# Refining an antibody against an SCP2 domain

The starting design is an antibody Fv that sits against a largely helical, methionine-rich surface of an SCP2 sterol-binding domain-containing protein from Marivivens. All structures and binding effects described here come from computational prediction, not laboratory measurement.

Target: MTFEDNVAIIRKGTERASLSDTLKFDCGDDGCIVLGPEGVATADAPADCTIRISTDNLSKLLHGKLNPMTGVMMGKLKVSGNPAVAMKLGQLISQSL

Starting design: VH: EVQLVESGGGLVQPGGSLRLSCAASGFSLYGTDMHWVRQAPGKGLEWVASINTYFNFPSYADSVKGRFTISADTSKNTAYLQMNSLRAEDTAVYYCARGEAYAIDAKGAIIVFAYWGQGTLVTVSS VL: DIQMTQSPSSLSASVGDRVTITCRASQSIGNALAWYQQKPGKAPKLLIYSADKLQSGVPSRFSGSRSGTDFTLTISSLQPEDFATYYCQQSDDDENWFTFGQGTKVEIK

A model of the two together, with the target as the first chain:
């Protein structure tokens, strides 16, 4: 799965609703995905919550193949900022998938 | 005391739909790992679906993907399993369970089903 | 997919016997294995996690071990209340999947 594939999944998952806060997936050298009131962008911008995660692990997370509890425990993702923002993302995306 | 109580089971025709509930008490569902595991009559245990309520991303067994939807409502302290396009082979007792994670070493972890409900029977028959 | 092959499918033993039940994983899973006990009409109960760690409240006659991809549940001295079906379970934290063995029914005479 490519970075662009992950962007497409997130855009589809959020097409009928958006976050009131901002959430960033920081995929390192591959780039950043920022979700917020204006939709989805591929810019490295400040966000209310940032999830540092590889492109491959983000793909696994979005497809339900990465458990967040063990992912954090094993260092596969790292959450910074306000974690309540991340909770709303999963709800929006899972309703679309 | 941690308790999980399933409800919503019953008799349904093939192709029908049913929604199971798992009411949790003695702990908050927020940030927990919740699972559905089923057992056909006289058969073994089969994992069905999981959700972590921190991100609300689900995972599904291949046998149910596209037909079943797991969800959680932390304000009601309840997890759900929406079952659509039901088949005879979906006939089972459905258990909900709370998962616990343990690190095994620096690179591995296990999720175990530490608490279980008593189950609800779903029968799919003409 | 990781398959768990559990053996035997059933066994009969007397009170006081040493009983062993085996699960074999189709590929290396390290210590990512749990054991459960299920009595008729009841939900499963966790006995062992991380291959060899005893869950709180479980009698010390239960133990688990691993040799490569072979996992063993041992009951050192079978008691009447140990009549049950036993399942192994693995979790694949790279794929977020769970697989159970097919079960071992232990009958007590």
């Amino acid at each position: 799965m490519t970075f662009e594939d992950n962007v497409a999944i997130i855009r589809k998952g959020t097409e009928r609703a958006s976050l009131s806060d901002t959430l960033k997936f920081d995929c390192g050298d591959d780039g950043c995905i920022v979700l917020g009131p204006e939709g989805v962008a591929t810019a490295d911008a400040p966000a209310d919550c940032t999830i540092r995660i590889s492109t491959d692990n983000l793909s696994k997370l979005l497809h339900g193949k990465l458990n967040p509890m063990t992912g954090v425990m094993m260092g596969k993702l790292k959450v910074s900022g306000n974690p309540a923002v991340a909770m709303k993302l999963g709800q929006l995306i899972s309703q679309s998938l | 005391e941690v308790q999980l109580v399933e409800s919503g089971g019953g008799l349904v025709q093939p192709g029908g739909s049913l929604r199971l509930s798992c009411a949790a008490s003695g702990f908050s569902l927020y940030g927990t790992d919740m699972h559905w595991v089923r057992q056909a009559p006289g058969k073994g245990l089969e994992w069905v679906a999981s959700i972590n309520t921190y991100f609300n991303f689900p995972s599904y067994a291949d046998s149910v993907k596209g037909r079943f939807t797991i969800s959680a409502d932390t304000s009601k302290n309840t997890a759900y399993l929406q079952m659509n396009s039901l088949r005879a082979e979906d006939t089972a007792v459905y258990y909900c369970a709370r998962g616990e994670a343990y690190a095994i070493d620096a690179k591995g972890a296990i999720i175990v089903f530490a608490y279980w409900g008593q189950g609800t029977l779903v029968t799919v028959s003409s | 997919d990781i398959q768990m092959t559990q053996s035997p499918s059933s066994l009969s033993a007397s009170v006081g016997d040493r009983v062993t039940i085996t699960c074999r994983a189709s590929q290396s899973i390290g210590n990512a294995l749990a054991w459960y006990q299920q009595k008729p009409g009841k939900a499963p109960k966790l006995l062992i996690y991380s291959a060899d760690k005893l869950q709180s409240g479980v009698p010390s006659r239960f133990s688990g071990s691993r040799s490569g991809t072979d996992f063993t549940l041992t009951i050192s001295s079978l008691q009447p209340e140990d009549f049950a079906t036993y399942y192994c379970q693995q979790s694949d934290d790279d794929e977020n999947w769970f697989t159970f063995g097919q079960g071992t029914k232990v009958e007590i005479k």

Binder residues carry HC (heavy chain) or LC (light chain), and unprefixed residues are the target's. Numbering is sequential along each chain.

CDR-H2 places HC Phe55 and HC Phe57 among nonpolar residues including Leu61, Pro68, Leu77 and Ile93. CDR-H3 lies along Met69, Thr70, Met73 and Met74, while CDR-L3 meets Lys65, Asn67 and Lys76.

Each candidate is made from, and compared with, the best design so far, called the parent. Replacements carry forward only when a candidate becomes the parent.

## Candidate 1

HC Ala103 rests against Met73. What does HC Ala103 to Tyr do?

Prediction: The effect is about neutral. Tyrosine reaches Met74 and hydrogen-bonds to the Met73 backbone, yet these additions bring no evident gain.

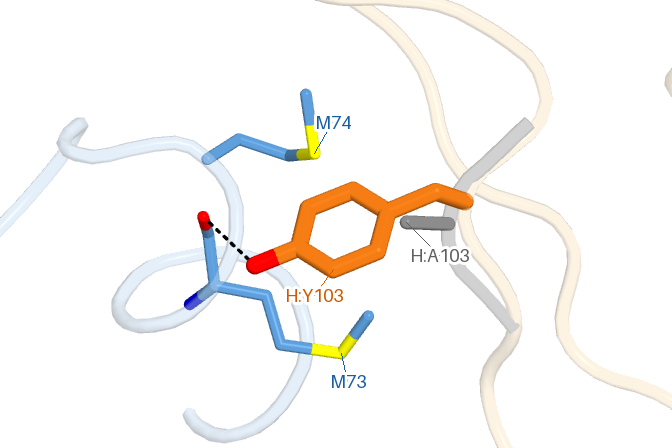
HC Ala103 to Tyr near Met73 and Met74, with the old side chain gray, the new one orange and target residues blue. Dashes in these pictures mark polar contacts in a single prediction; only those that persist from model to model count as bonds in the text.

## Candidate 2

HC Ala109 lies against Thr70 and Met74. How does HC Ala109 to Leu fare?

Prediction: It scores far below the parent, and no reliable binding arrangement emerges. Leucine may be too bulky so close to the helix.

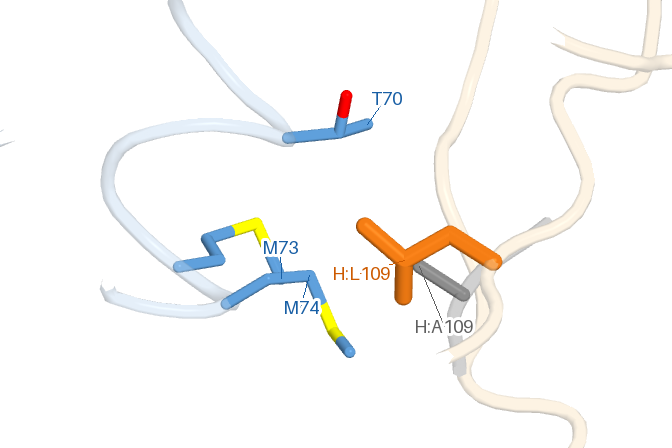
HC Ala109 to Leu, with Thr70, Met73 and Met74.

## Candidate 3

HC Asp33 hydrogen-bonds to Asn67 and touches Met69, while HC Ala109 meets Thr70 and Met74. What follows from HC Asp33 to Gly together with HC Ala109 to Ser?

Prediction: The pair is computed to be strongly unfavorable, leaving the antibody's placement uncertain. Glycine removes a contacting side chain and serine adds polarity beside methionine; either could be responsible.

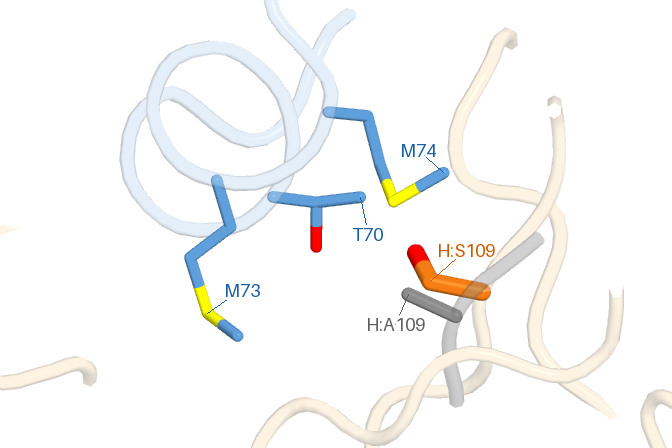
HC Ala109 to Ser, with Thr70, Met73 and Met74.

## Candidate 4

HC Asn56 hydrogen-bonds to the Met87 backbone. What happens with HC Asn56 to Arg?

Prediction: The candidate scores level with the parent. Arginine trades that bond for contact with Gln91, suggesting the bond is replaceable.

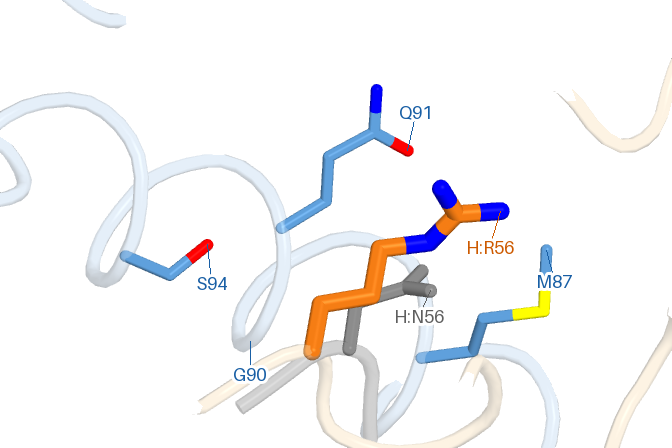
HC Asn56 to Arg, with Met87, Gly90, Gln91 and Ser94.

## Candidate 5

HC Phe55 nestles among Ile51, Pro68, Leu77 and Ala86, and shares a backbone hydrogen bond with Gly90. What is the effect of HC Phe55 to Gln?

Prediction: The replacement is predicted to impair binding severely, with no dependable model of the complex. A polar amide probably cannot substitute for a ring in this hydrophobic pocket.

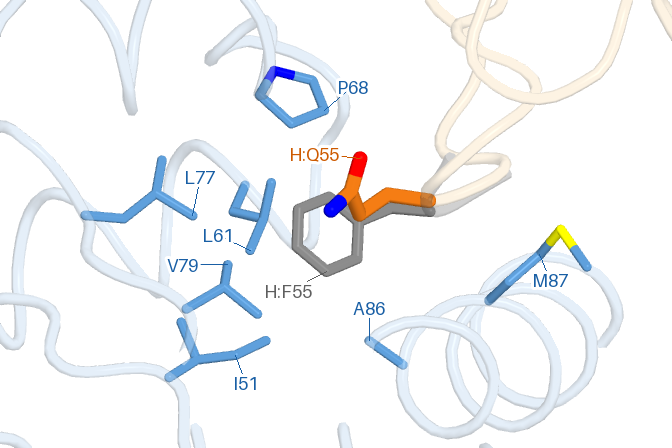
HC Phe55 to Gln, with Ile51, Pro68, Leu77 and Ala86.

## Candidate 6

LC Glu95 forms a salt bridge with Lys65. How does LC Glu95 to Thr compare?

Prediction: The predicted effect is positive, and this candidate becomes the parent. Threonine only grazes Gly64 and Lys65, while HC Tyr54 gains a backbone hydrogen bond with Met87. The salt bridge may contribute little, and losing it may let the antibody settle differently.

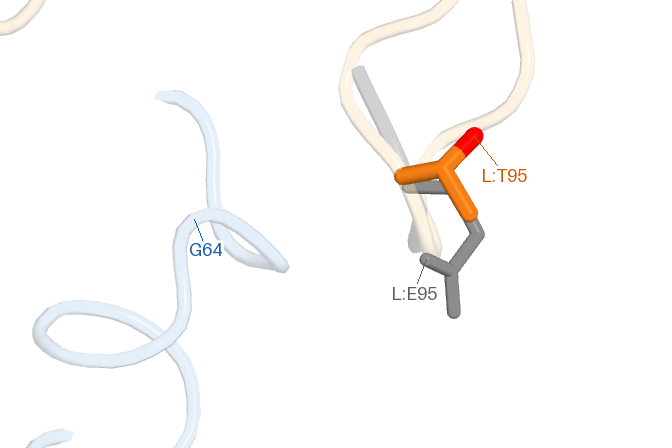
LC Glu95 to Thr near Gly64, with the earlier binder superimposed on the candidate's pose.

## Candidate 7

HC Asn56 still bonds to the Met87 backbone. What does HC Asn56 to Tyr do?

Prediction: It scores below the parent. Tyrosine lies against Met87 and Gln91, but the hydrogen bonds to Met87 disappear, HC Phe55 leaves Leu61, and HC Lys65 approaches the target's like-charged Lys65. Since arginine is tolerated, the rigid ring may be shifting the loop.

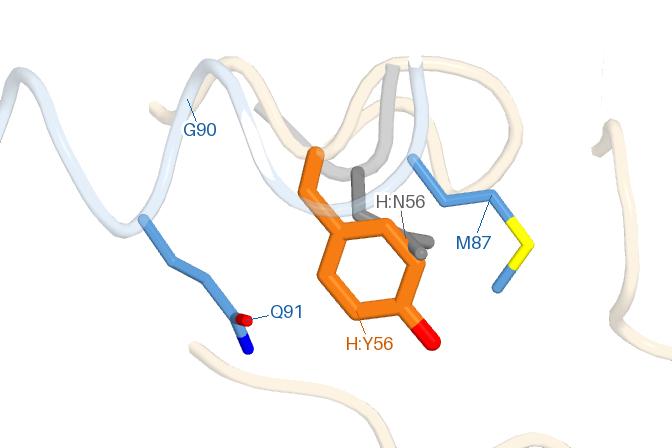
HC Asn56 to Tyr, with Met87, Gly90 and Gln91.

## Candidate 8

HC Glu100 has no consistent contact with the target. What comes of HC Glu100 to Pro?

Prediction: The predicted effect is sharply negative, and the binding mode is unresolved. Proline restricts the backbone and lacks an amide hydrogen, so it may distort CDR-H3.

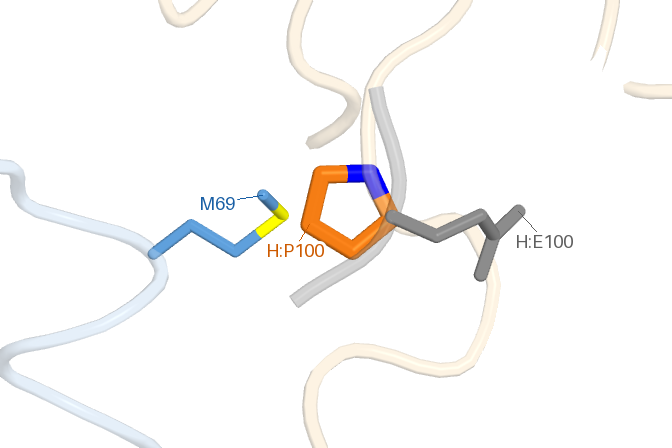
HC Glu100 to Pro near Met69, with the candidate superimposed on the parent's pose.

## Candidate 9

HC Phe57 contacts Leu61, Leu89, Gly90 and Ile93. How does HC Phe57 to Trp fare?

Prediction: It is computed to be unfavorable. Tryptophan reaches Leu62 and hydrogen-bonds to the Gly90 backbone but loses Leu89 and Ile93. HC Tyr54, HC Phe55 and HC Asn56 lose their bonds to the target backbone, suggesting that the larger ring displaces the loop.

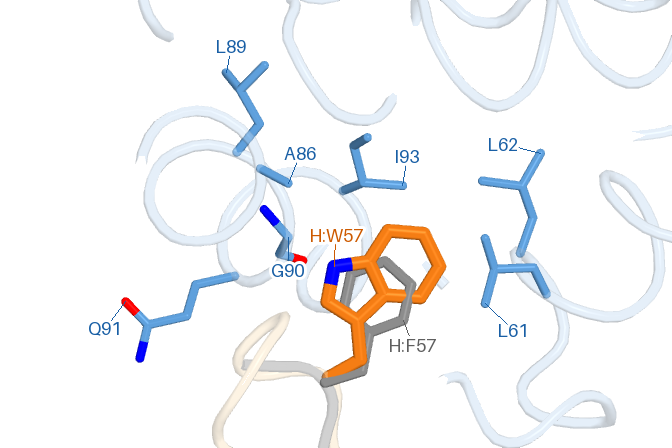
HC Phe57 to Trp, with Leu61, Leu62, Leu89, Gly90 and Ile93.

## Candidate 10

HC Asn52 touches Pro68. What follows from HC Asn52 to Phe?

Prediction: The replacement is predicted to improve binding greatly, giving a new parent. The ring covers Pro68 and Met69, HC Phe55 exchanges Ile51 for Val72 and Leu89, and HC Phe57 gains Pro68. Better hydrophobic packing apparently outweighs the lost hydrogen bonds from HC Asp33 to Asn67 and from HC Tyr54 to Met87.

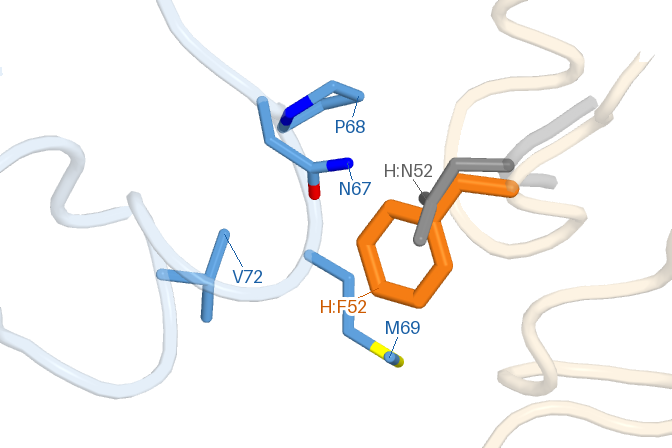
HC Asn52 to Phe, with Asn67, Pro68, Met69 and Val72.

## Candidate 11

HC Tyr102 only brushes Met73. What happens with HC Tyr102 to Asp?

Prediction: The candidate scores far below the parent. Aspartate also skims Met73, but despite some new contacts elsewhere, HC Phe55 loses its Gly90 bond and LC Asn96 leaves Asn67. Tyrosine may support the interface indirectly.

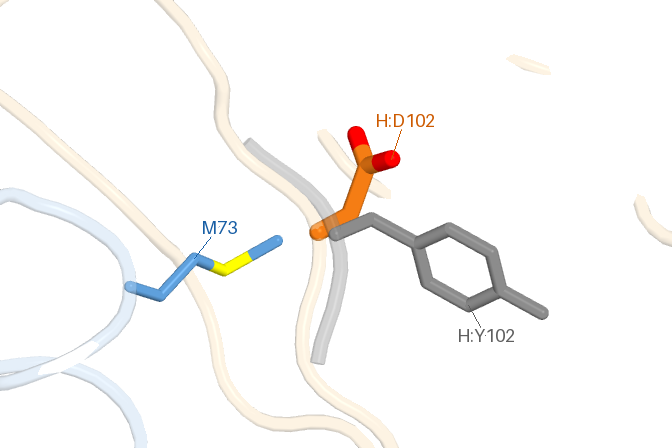
HC Tyr102 to Asp, with Met73.

## Candidate 12

HC Asp33 now touches just Met69, and HC Ala103 lightly meets Met73 and Met74. What is the effect of HC Asp33 to Val with HC Ala103 to Ser?

Prediction: Together they are computed to be highly unfavorable, and no trustworthy pose results. Valine may suit the polar Asn67 nearby poorly, though serine's share cannot be separated.

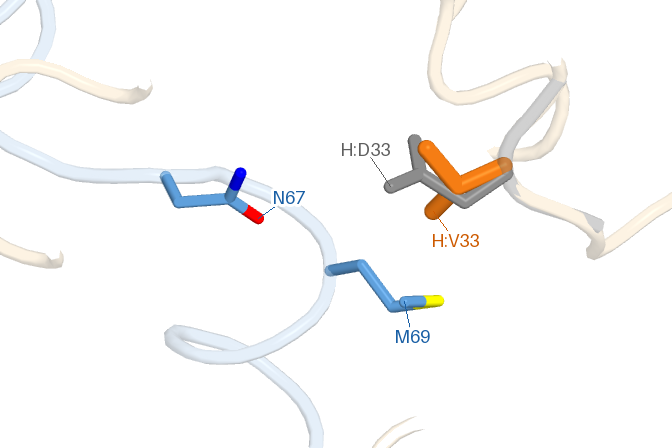
HC Asp33 to Val near Asn67 and Met69, with the candidate superimposed on the parent's pose.

## Candidate 13

HC Tyr102 remains in faint contact with Met73. How does HC Tyr102 to Leu compare?

Prediction: The predicted effect is negative. Leucine makes no lasting target contact, although its neighbors gain contacts with Met73 and Met74. As both aspartate and leucine fall short, the aromatic ring may help shape CDR-H3.

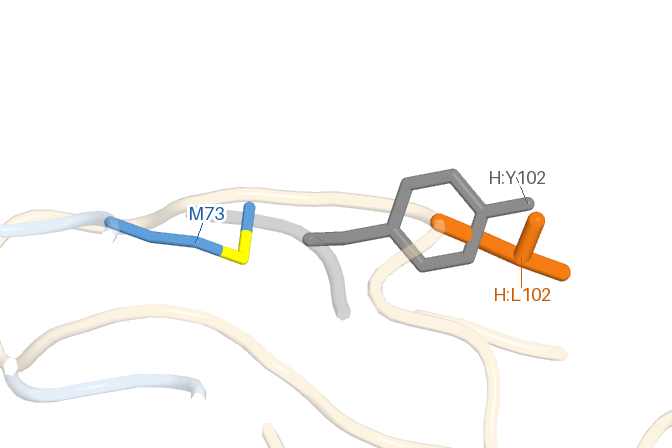
HC Tyr102 to Leu, with Met73.

## Candidate 14

HC Tyr54 touches Val79, while HC Phe55 contacts Pro68, Val72, Leu77, Val79, Ala86 and Leu89 and bonds to Gly90. What comes of HC Tyr54 to His plus HC Phe55 to Leu?

Prediction: The pair is predicted to impair binding greatly. Histidine moves to Pro83, leucine retains only Val79, and HC Phe57 loses Pro68 and Ile93. An underfilled pocket is plausible, but neither replacement is tested alone.

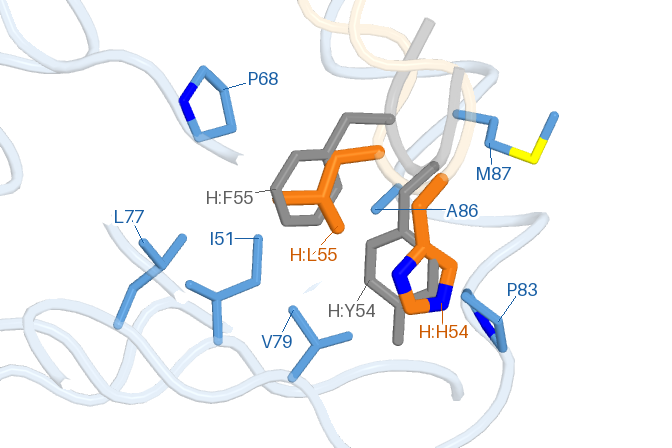
HC Tyr54 to His and HC Phe55 to Leu, with Pro68, Leu77, Val79, Pro83 and Ala86.

## Candidate 15

HC Asp33 rests on Met69, and HC Ala103 grazes Met73 and Met74. What do HC Asp33 to Glu and HC Ala103 to Arg do together?

Prediction: This candidate scores above the parent and succeeds it. Glutamate keeps Met69 and restores the Asn67 hydrogen bond, probably through its longer reach. Arginine lies along Met74 and bonds to the Met73 backbone. Tyrosine makes that same bond without benefit in candidate 1, but the credit here cannot be divided.

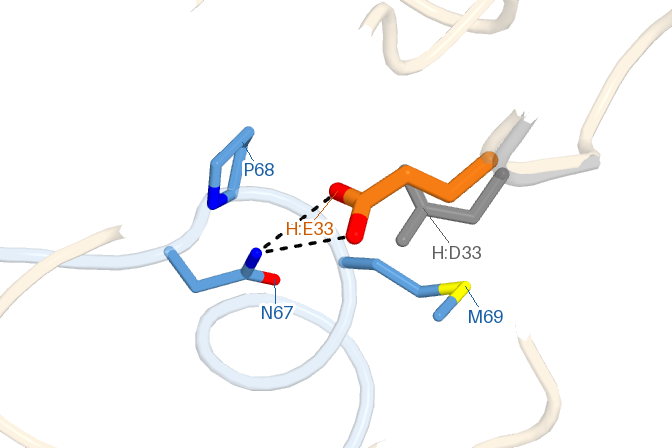
HC Asp33 to Glu, with Asn67, Pro68 and Met69.

## Candidate 16

HC Gly108 scarcely contacts Met74. How does HC Gly108 to Ser fare?

Prediction: Predicted binding is essentially unchanged. Serine's contact with Met74 is just as marginal, suggesting room for a small side chain but little to gain.

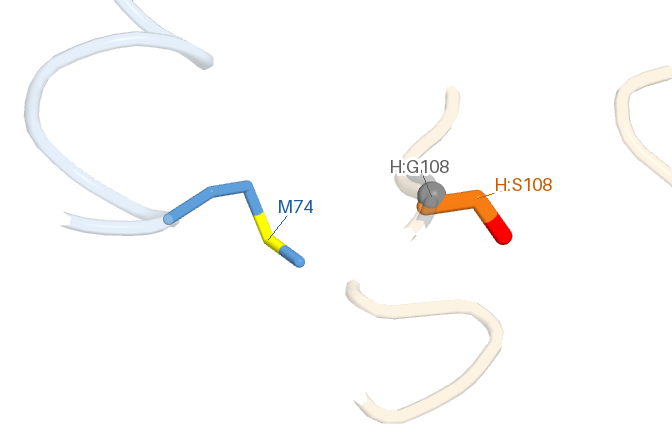
HC Gly108 to Ser, with Met74.

## Candidate 17

LC Asp94 now only skims Lys60 and Lys65. What follows from LC Asp94 to Thr?

Prediction: The replacement is computed to be neutral. Threonine brushes Lys65, so the negative charge appears dispensable.

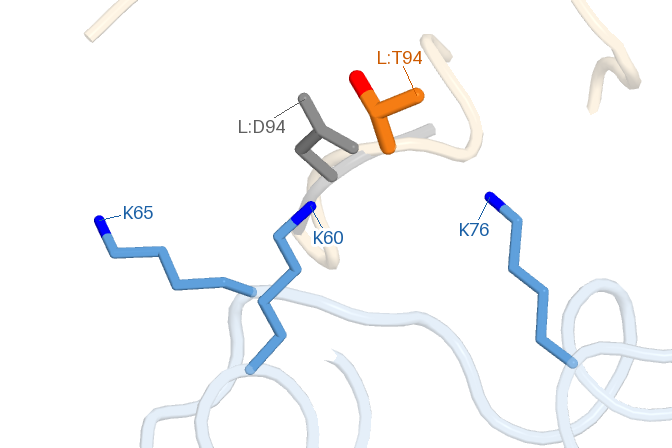
LC Asp94 to Thr, with Lys60, Lys65 and Lys76.

## What this target wants

The best design is candidate 15, which combines LC Glu95 to Thr, HC Asn52 to Phe, HC Asp33 to Glu and HC Ala103 to Arg. It scores far above the start, and its interface is predicted with confidence.

Final design: VH: EVQLVESGGGLVQPGGSLRLSCAASGFSLYGTEMHWVRQAPGKGLEWVASIFTYFNFPSYADSVKGRFTISADTSKNTAYLQMNSLRAEDTAVYYCARGEAYRIDAKGAIIVFAYWGQGTLVTVSS VL: DIQMTQSPSSLSASVGDRVTITCRASQSIGNALAWYQQKPGKAPKLLIYSADKLQSGVPSRFSGSRSGTDFTLTISSLQPEDFATYYCQQSDDDTNWFTFGQGTKVEIK

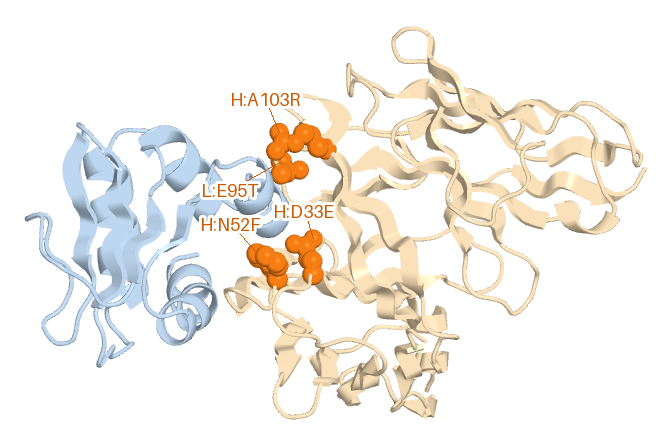
The final complex, with the target pale blue, the binder pale orange and side chains that differ from the start as orange spheres.

Above all, the predictions favor a hydrophobic cluster around Pro68: HC Phe52 over Met69, HC Phe55 in the pocket lined by Val72, Leu77, Ala86 and Leu89, and HC Phe57 against Leu61 and Ile93. Around it, they favor HC Glu33 reaching Asn67, paired with HC Arg103 at Met73 and Met74, along with a small HC Ala109 and an aromatic HC Tyr102. Acidic side chains at LC positions 94 and 95 appear unnecessary.

They disfavor a polar side chain at HC position 55, tyrosine at 56, tryptophan at 57, proline at 100 and leucine at 109. Added contacts seem to help little when they cost CDR-H2 its fit against the target.